Biochemist: The target is protein AroM from Bacillaceae: MKKVGIITIGQAPRTDLFPEVERFFSHDVTFIQRGVLDDIDQADLARLKPEAHETTLVSKLRDGTSAVMAKEKITPIVQQIISQLNEENIDLIVLACTGAFKPFQSQAPIIYPDYLLNHAAQGLFRNKGVMGVIIPLKDQEESIKQKWSQAGFEAICANCSPYDFSEQALIKAVSLLEQTNVQAIVLDCIGYTKAMKELVSQHTSKPVILSRNIVFQNAAEIV

The starting minibinder is: MSEEKIKRIMREIEIASKYFAYQFNKLNDELKNGDISEEIYKEKLKQLIYELNAFIKKIKKQI

Predicted structure:
Amino acid sequence: MKKVGIITIGQAPRTDLFPEVERFFSHDVTFIQRGVLDDIDQADLARLKPEAHETTLVSKLRDGTSAVMAKEKITPIVQQIISQLNEENIDLIVLACTGAFKPFQSQAPIIYPDYLLNHAAQGLFRNKGVMGVIIPLKDQEESIKQKWSQAGFEAICANCSPYDFSEQALIKAVSLLEQTNVQAIVLDCIGYTKAMKELVSQHTSKPVILSRNIVFQNAAEIV
Amino acid sequence: MSEEKIKRIMREIEIASKYFAYQFNKLNDELKNGDISEEIYKEKLKQLIYELNAFIKKIKKQI
Repeated sequence: MKKVGIITIGQAPRTDLFPEVERFFSHDVTFIQRGVLDDIDQADLARLKPEAHETTLVSKLRDGTSAVMAKEKITPIVQQIISQLNEENIDLIVLACTGAFKPFQSQAPIIYPDYLLNHAAQGLFRNKGVMGVIIPLKDQEESIKQKWSQAGFEAICANCSPYDFSEQALIKAVSLLEQTNVQAIVLDCIGYTKAMKELVSQHTSKPVILSRNIVFQNAAEIV
Repeated sequence: MSEEKIKRIMREIEIASKYFAYQFNKLNDELKNGDISEEIYKEKLKQLIYELNAFIKKIKKQI
């Protein structure tokens, strides 16, 4: 039996994620979910909010609401969780976040969704053109453009939160990107669902990439 | 304990209860359908019970 560790930067269990992505894995795989915010109360949550120079991340809480946090502030907590999972004989770790992280210390292999997604795009689109990128929050635009630029792509962003979701907001985001010269549209957050990809696909003829599919299909391939 | 906090805790319990019910049913179906051995079933069950207990502990700390 293989053990896959899932690290959310919000709170575990991710009940919005696990019914959907479980279908990629064989039945002899079990999941261990840990969240950066698992033991955080409201006062501690406020301390993790991003400051002006910090990278904004967003994720889901156990009560179904969302929270924003600074990547820089939660990075040490992610390292602690990785170390704990290694003590539990974990076979593979998946970071359930498309934020850009420097390599962590780990005995088990780690899937880094931002790195994996960027390299998948390079393999799918050999021309270094323009990517349409749907993002949760406007505050994330600069950091997301920078990470796609490091992969050789110009990124045009439109925002639609998957955690405060509106179909009309998603359709509007697609419409804005369709007015540009994007070659594909990426839903750049683990929080975007298969249903949201299907809705985007109904409003464009361009390829649509769902980051959770890229991440968890590849995790299933190597576990 | 405030009304707002009580409502949040009850929402957490509601969401988690549905999730664990789904997970237990899926595990039982996997055994019934022959998708896993009894040995794998027992190990998965132990892990699922452990995660349920961890959740209960987190709720108790909020009360």

Every structure and effect we discuss comes from computational prediction rather than measurement.

Binder A54, on helix 2, has no steady target contact. Is the A54->R variant worth pursuing for binding?

Structural biologist: Yes, it is predicted to bind better and becomes the baseline. The arginine lies against target R34 despite their like charges, so the added packing probably outweighs the repulsion. Binder K58 also switches its salt bridge from target D38 to D39.

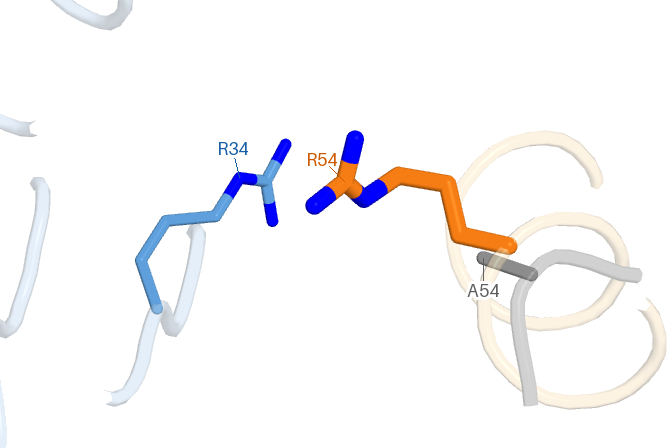
A54->R beside target R34, with the old side chain gray, the new one orange and target residues blue. Throughout, dashed lines are the polar contacts of just the one model drawn; the discussion ignores those that don't recur across predictions.

Biochemist: Binder R11, on helix 1, touches target D63 and hydrogen-bonds to its backbone. How does R11->H bind compared with the baseline?

Structural biologist: Far more weakly, in the prediction. Histidine keeps both interactions, while binder R8 loses contact with target D63. That hardly explains so large a drop.

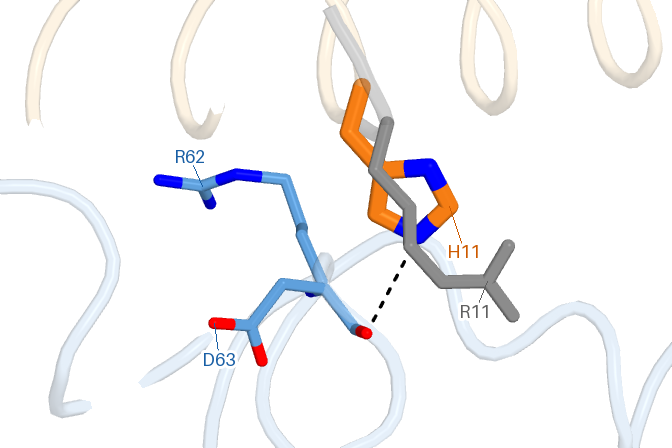
R11->H with target R62 and D63.

Biochemist: Binder Y19 rests against target P13, T15 and F18 and hydrogen-bonds to Q33. Which way does Y19->M move binding?

Structural biologist: Predicted binding falls sharply. Methionine still meets target P13 and T15, but loses F18 and the hydrogen bond, suggesting that tyrosine's ring and hydroxyl suit this patch.

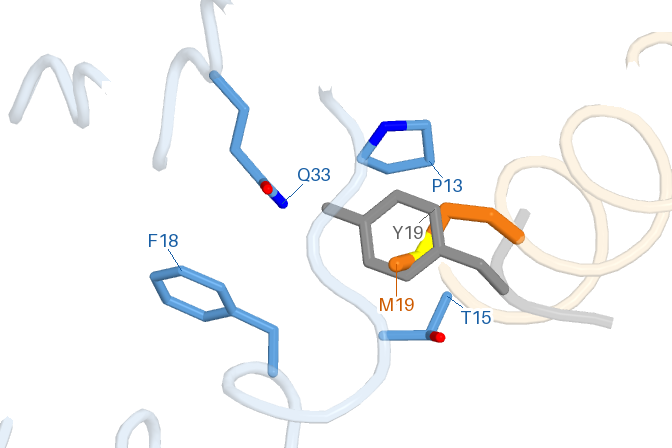
Y19->M with target P13, T15, F18 and Q33.

Biochemist: Binder I15 sits against target T15 and D63. Is I15->E worth pursuing?

Structural biologist: No, it is expected to bind worse. Glutamate only grazes target T15 and R62. It probably gives up useful nonpolar packing while bringing negative charge near target D63.

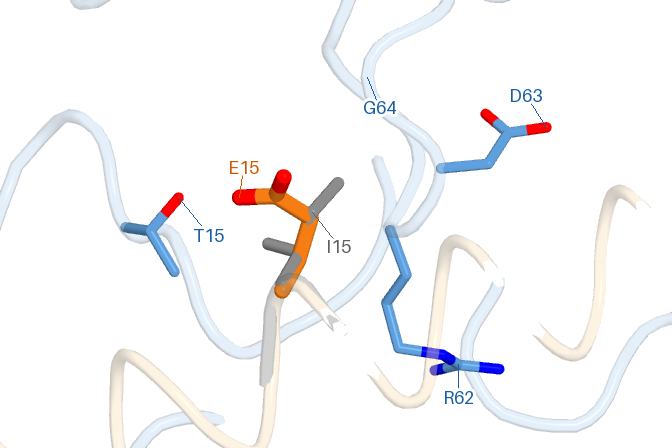
I15->E with target T15, R62, D63 and G64.

Biochemist: Binder Y50 brushes target R34 and E88, and binder R54 leans on target R34. How does Y50->S with R54->F compare?

Structural biologist: It is modelled to bind more tightly, and both mutations join the baseline. Serine makes no steady contact, while phenylalanine lies against target R34 and D38. Packing without charge repulsion plausibly helps, though this variant cannot separate the two mutations.

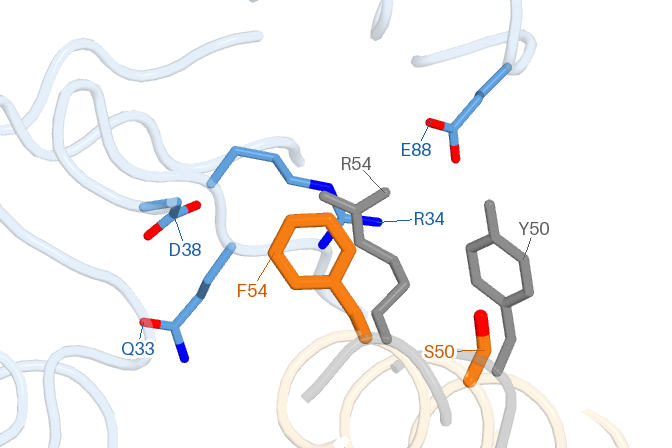
Y50->S and R54->F with target Q33, R34, D38 and E88.

Biochemist: Binder R8 touches target Q42 and D63, and binder R11 hydrogen-bonds to that aspartate's backbone. In which direction do R8->P and R11->L together take binding?

Structural biologist: Steeply downward, by prediction. Proline scarcely reaches target D63, and leucine touches it without the hydrogen bond. Proline may also disturb helix 1, but either mutation could be responsible.

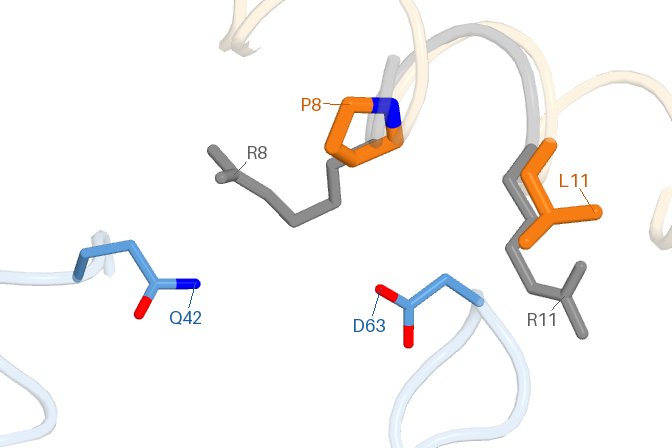
R8->P and R11->L with target Q42 and D63.

Biochemist: Binder I15 contacts target T15 and D63. Binder E51 touches target I32, hydrogen-bonds to the Q33 backbone and forms a salt bridge with R34. Is I15->Q with E51->M worth pursuing?

Structural biologist: No, predicted binding is far worse. The binder cannot be placed reliably, so its new contacts are unknown. Methionine cannot replace glutamate's polar interactions, and glutamine is more polar than isoleucine; both could matter.

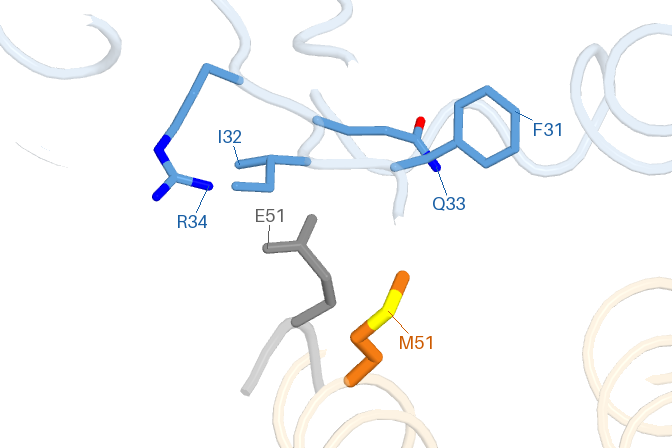
E51->M with target F31, I32, Q33 and R34.

Biochemist: With binder I15 still against target T15 and D63, how does I15->D compare with the baseline?

Structural biologist: It is computed to bind more weakly. Aspartate touches target T15 and even hydrogen-bonds to it, but loses D63. As with glutamate, an acid seems a poor substitute for a hydrophobic side chain beside a negative charge.

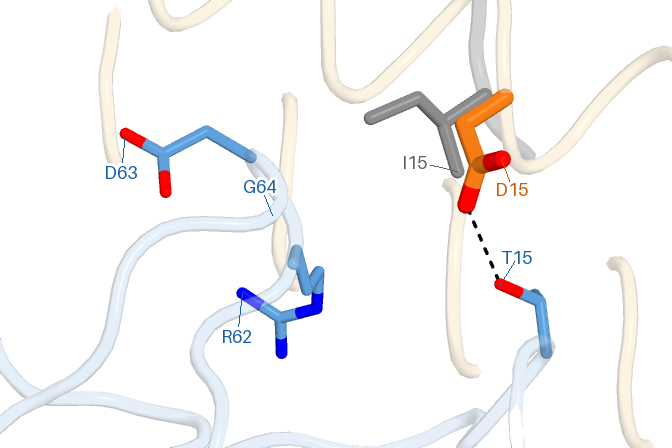
I15->D with target T15, R62, D63 and G64.

Biochemist: Binder F55 lies against target R62. Which way does binding go with F55->N?

Structural biologist: Downward, in the prediction. Asparagine hydrogen-bonds to the backbone of target A12 and touches P13, but leaves R62. An aromatic ring against arginine is apparently worth more than those new contacts.

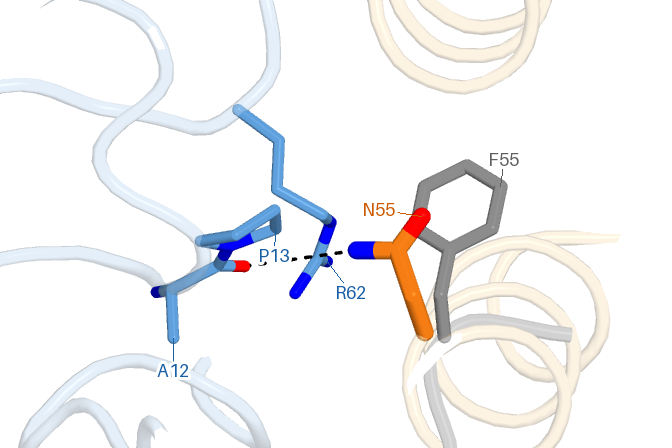
F55->N with target A12, P13 and R62.

Biochemist: Binder K44 hydrogen-bonds to the backbone of target H27. Is there a binding case for K44->E?

Structural biologist: No, it is predicted to bind far worse. No dependable arrangement of the complex emerges, so any explanation is tentative. Glutamate cannot donate lysine's hydrogen bond and might be repelled by target D28.

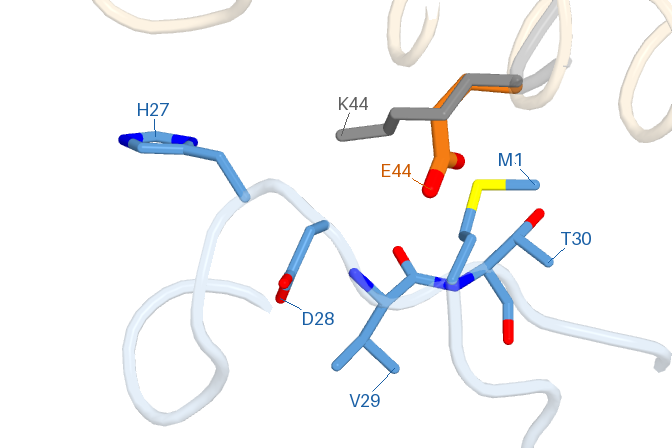
K44->E laid onto the earlier design's pose, with target M1, H27, D28, V29 and T30.

Biochemist: Binder A16, on helix 1, makes no consistent target contact. Describe how A16->N binds relative to the baseline.

Structural biologist: More tightly, by prediction, so this becomes the new baseline. Asparagine reaches target P13 and hydrogen-bonds to the R62 backbone. Its short polar side chain seems to bridge a gap that alanine leaves open.

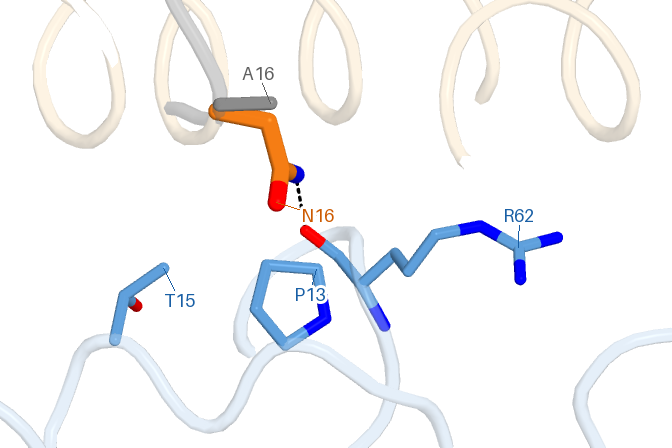
A16->N with target P13, T15 and R62.

Biochemist: Binder E12 touches target D63 and forms a salt bridge with R62. Binder Y19 contacts target P13, T15, F18 and P19 and hydrogen-bonds to Q33. Where does E12->Q with Y19->W send binding?

Structural biologist: Modelled binding drops a long way. Glutamine touches only target R62, without the salt bridge, and tryptophan loses target P19 and Q33. Binder I15 changes partners and binder N16 loses its hydrogen bond. The bulkier ring may unsettle its neighbours, though this pair alone cannot establish that.

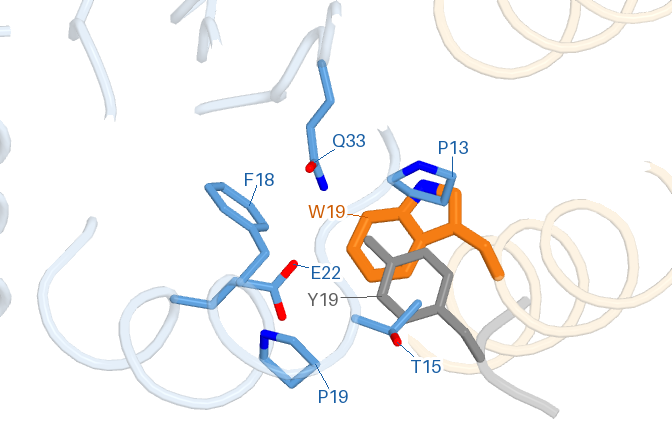
Y19->W with target P13, T15, F18, P19, E22 and Q33.

Biochemist: Is E12->Q alone worth pursuing, at that same contact with target R62 and D63?

Structural biologist: Not for binding, which is predicted to stay about the same, so the baseline keeps E12. Glutamine touches both residues and hydrogen-bonds to target R62. The salt bridge looks dispensable, pointing to tryptophan as the main problem in the preceding pair.

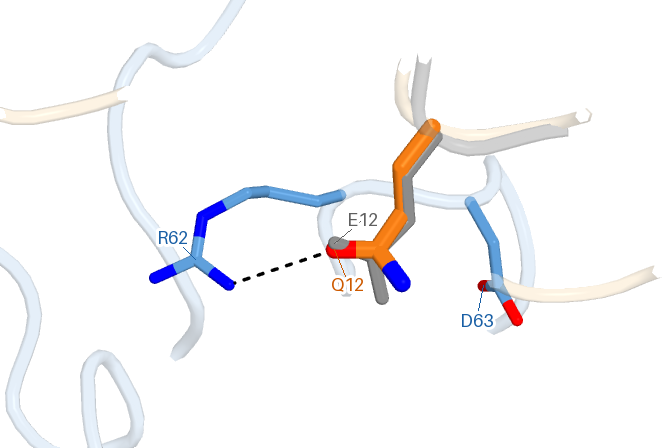
E12->Q with target R62 and D63.

Biochemist: Binder F54 rests on target R34 and D38. How does the F54->D variant compare?

Structural biologist: It is expected to bind far more weakly. Aspartate makes no steady contact, and binder Q47 loses target T30 and I32. Although its charge complements target R34, it is probably too short to pack there and may be repelled by D38.

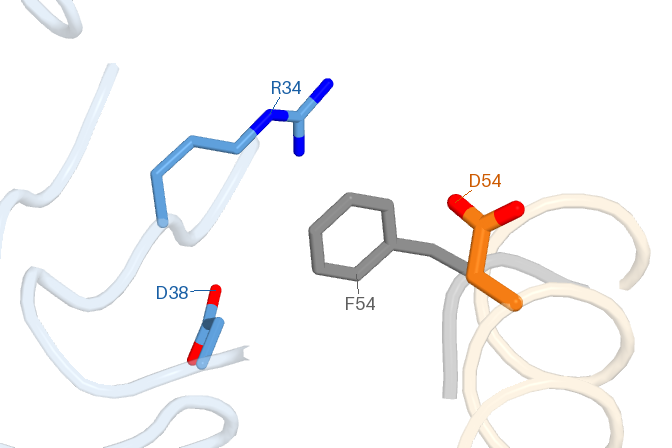
F54->D with target R34 and D38.

Biochemist: Binder E43 touches target M1. Does E43->A shift binding in either direction?

Structural biologist: No clear shift is predicted, and E43 stays. Alanine still touches target M1, although binder K44 no longer does. The acidic group seems to contribute little.

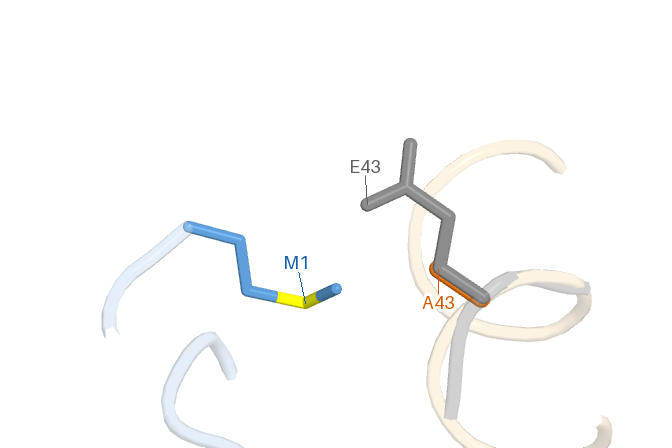
E43->A with target M1.

Biochemist: Back at binder F54, against target R34 and D38, is F54->L worth pursuing?

Structural biologist: No, computed binding is far worse. Leucine only skims target R34, so hydrophobicity alone seems insufficient. Phenylalanine and arginine both offer reach and a flat group, which may be what this surface favors.

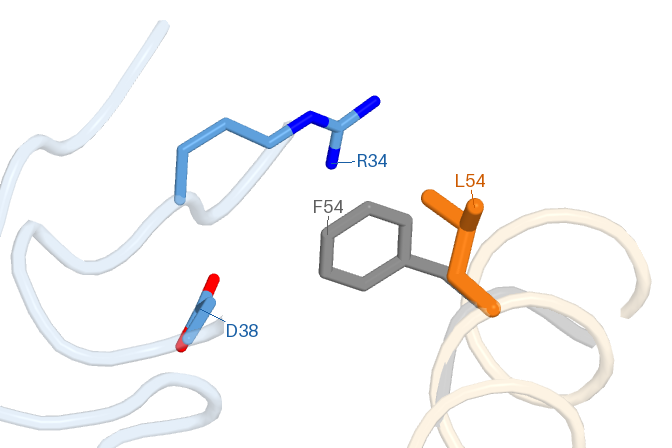
F54->L with target R34 and D38.

Biochemist: Binder E12 pairs with target R62 and touches D63, while binder E43 meets target M1. How does E12->L with E43->G compare?

Structural biologist: It binds more weakly in the prediction. Leucine retains both contacts but makes no polar bond, and glycine hardly meets target M1. Losing the polar partner for target R62 or loosening helix 2 with glycine could each contribute.

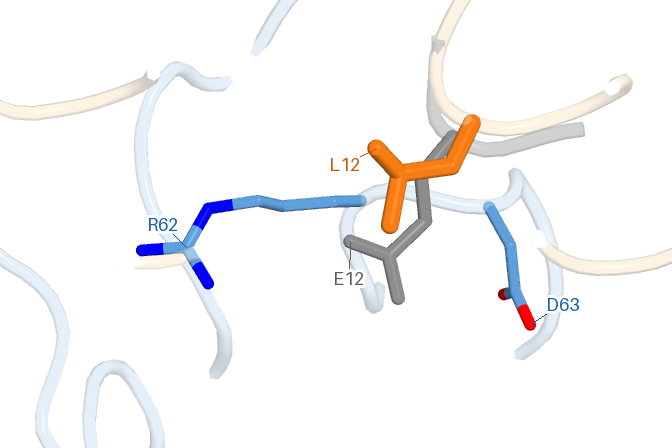
E12->L with target R62 and D63.

Biochemist: Binder I40 lies against target D28. What is the direction of any change with I40->E?

Structural biologist: Predicted binding is essentially level, and I40 stays. Glutamate contacts target M1 instead, suggesting that this edge of the interface has room for alternatives.

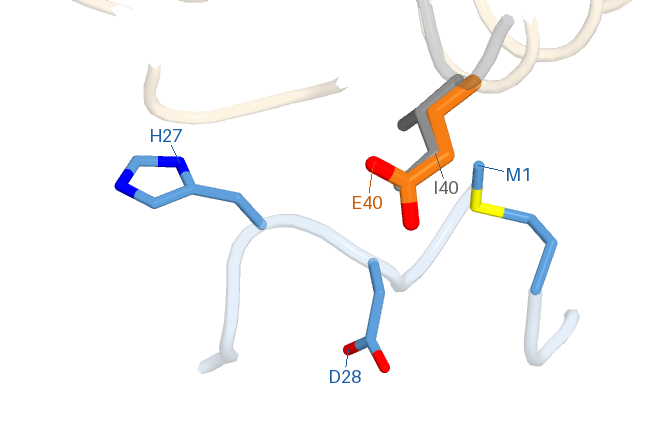
I40->E with target M1, H27 and D28.

Biochemist: Which design is best overall?

Structural biologist: The one carrying A16->N, Y50->S and A54->F, which is predicted to bind far better than the start, with a confidently modelled interface: MSEEKIKRIMREIEINSKYFAYQFNKLNDELKNGDISEEIYKEKLKQLISELNFFIKKIKKQI

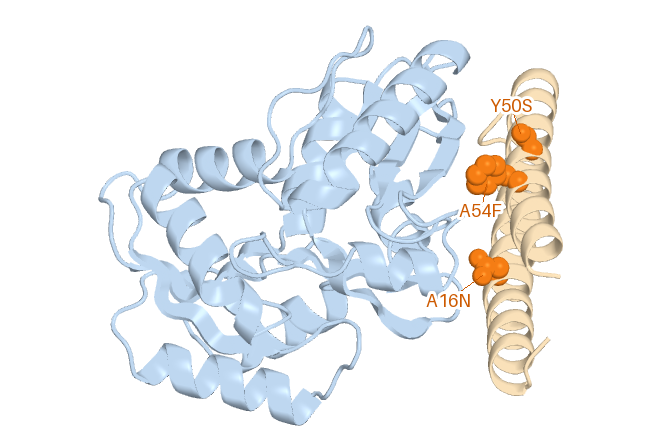
The whole final complex, with the target pale blue, the binder pale orange and side chains that differ from the start as orange spheres.

Biochemist: What does this target want from a binder?

Structural biologist: On binder helix 1, the predictions favor hydrophobic I15 against target T15 and D63, and an asparagine at 16 that bonds to the target R62 backbone. They favor tyrosine at 19, covering target P13, T15, F18 and P19 while bonding to Q33, and arginine at 11 beside target D63. Binder position 12 accepts glutamate or glutamine, both polar partners for target R62.

On helix 2, they favor phenylalanines at 54 and 55, against target R34 and R62 respectively, and lysine at 44 for the target H27 backbone. Binder E51, paired with target R34, and binder R8 look worth keeping, though the evidence for each comes from a double mutation. Binder positions 40 and 43 appear more forgiving.

The predictions argue against acids at binder positions 15, 44 and 54, methionine or tryptophan at 19, histidine at 11, leucine at 54 and, less certainly, proline or glycine within the helices. A new hydrogen bond appears to help where it adds to the existing packing, as at 16, but not where that packing is sacrificed, as at 15 and 55.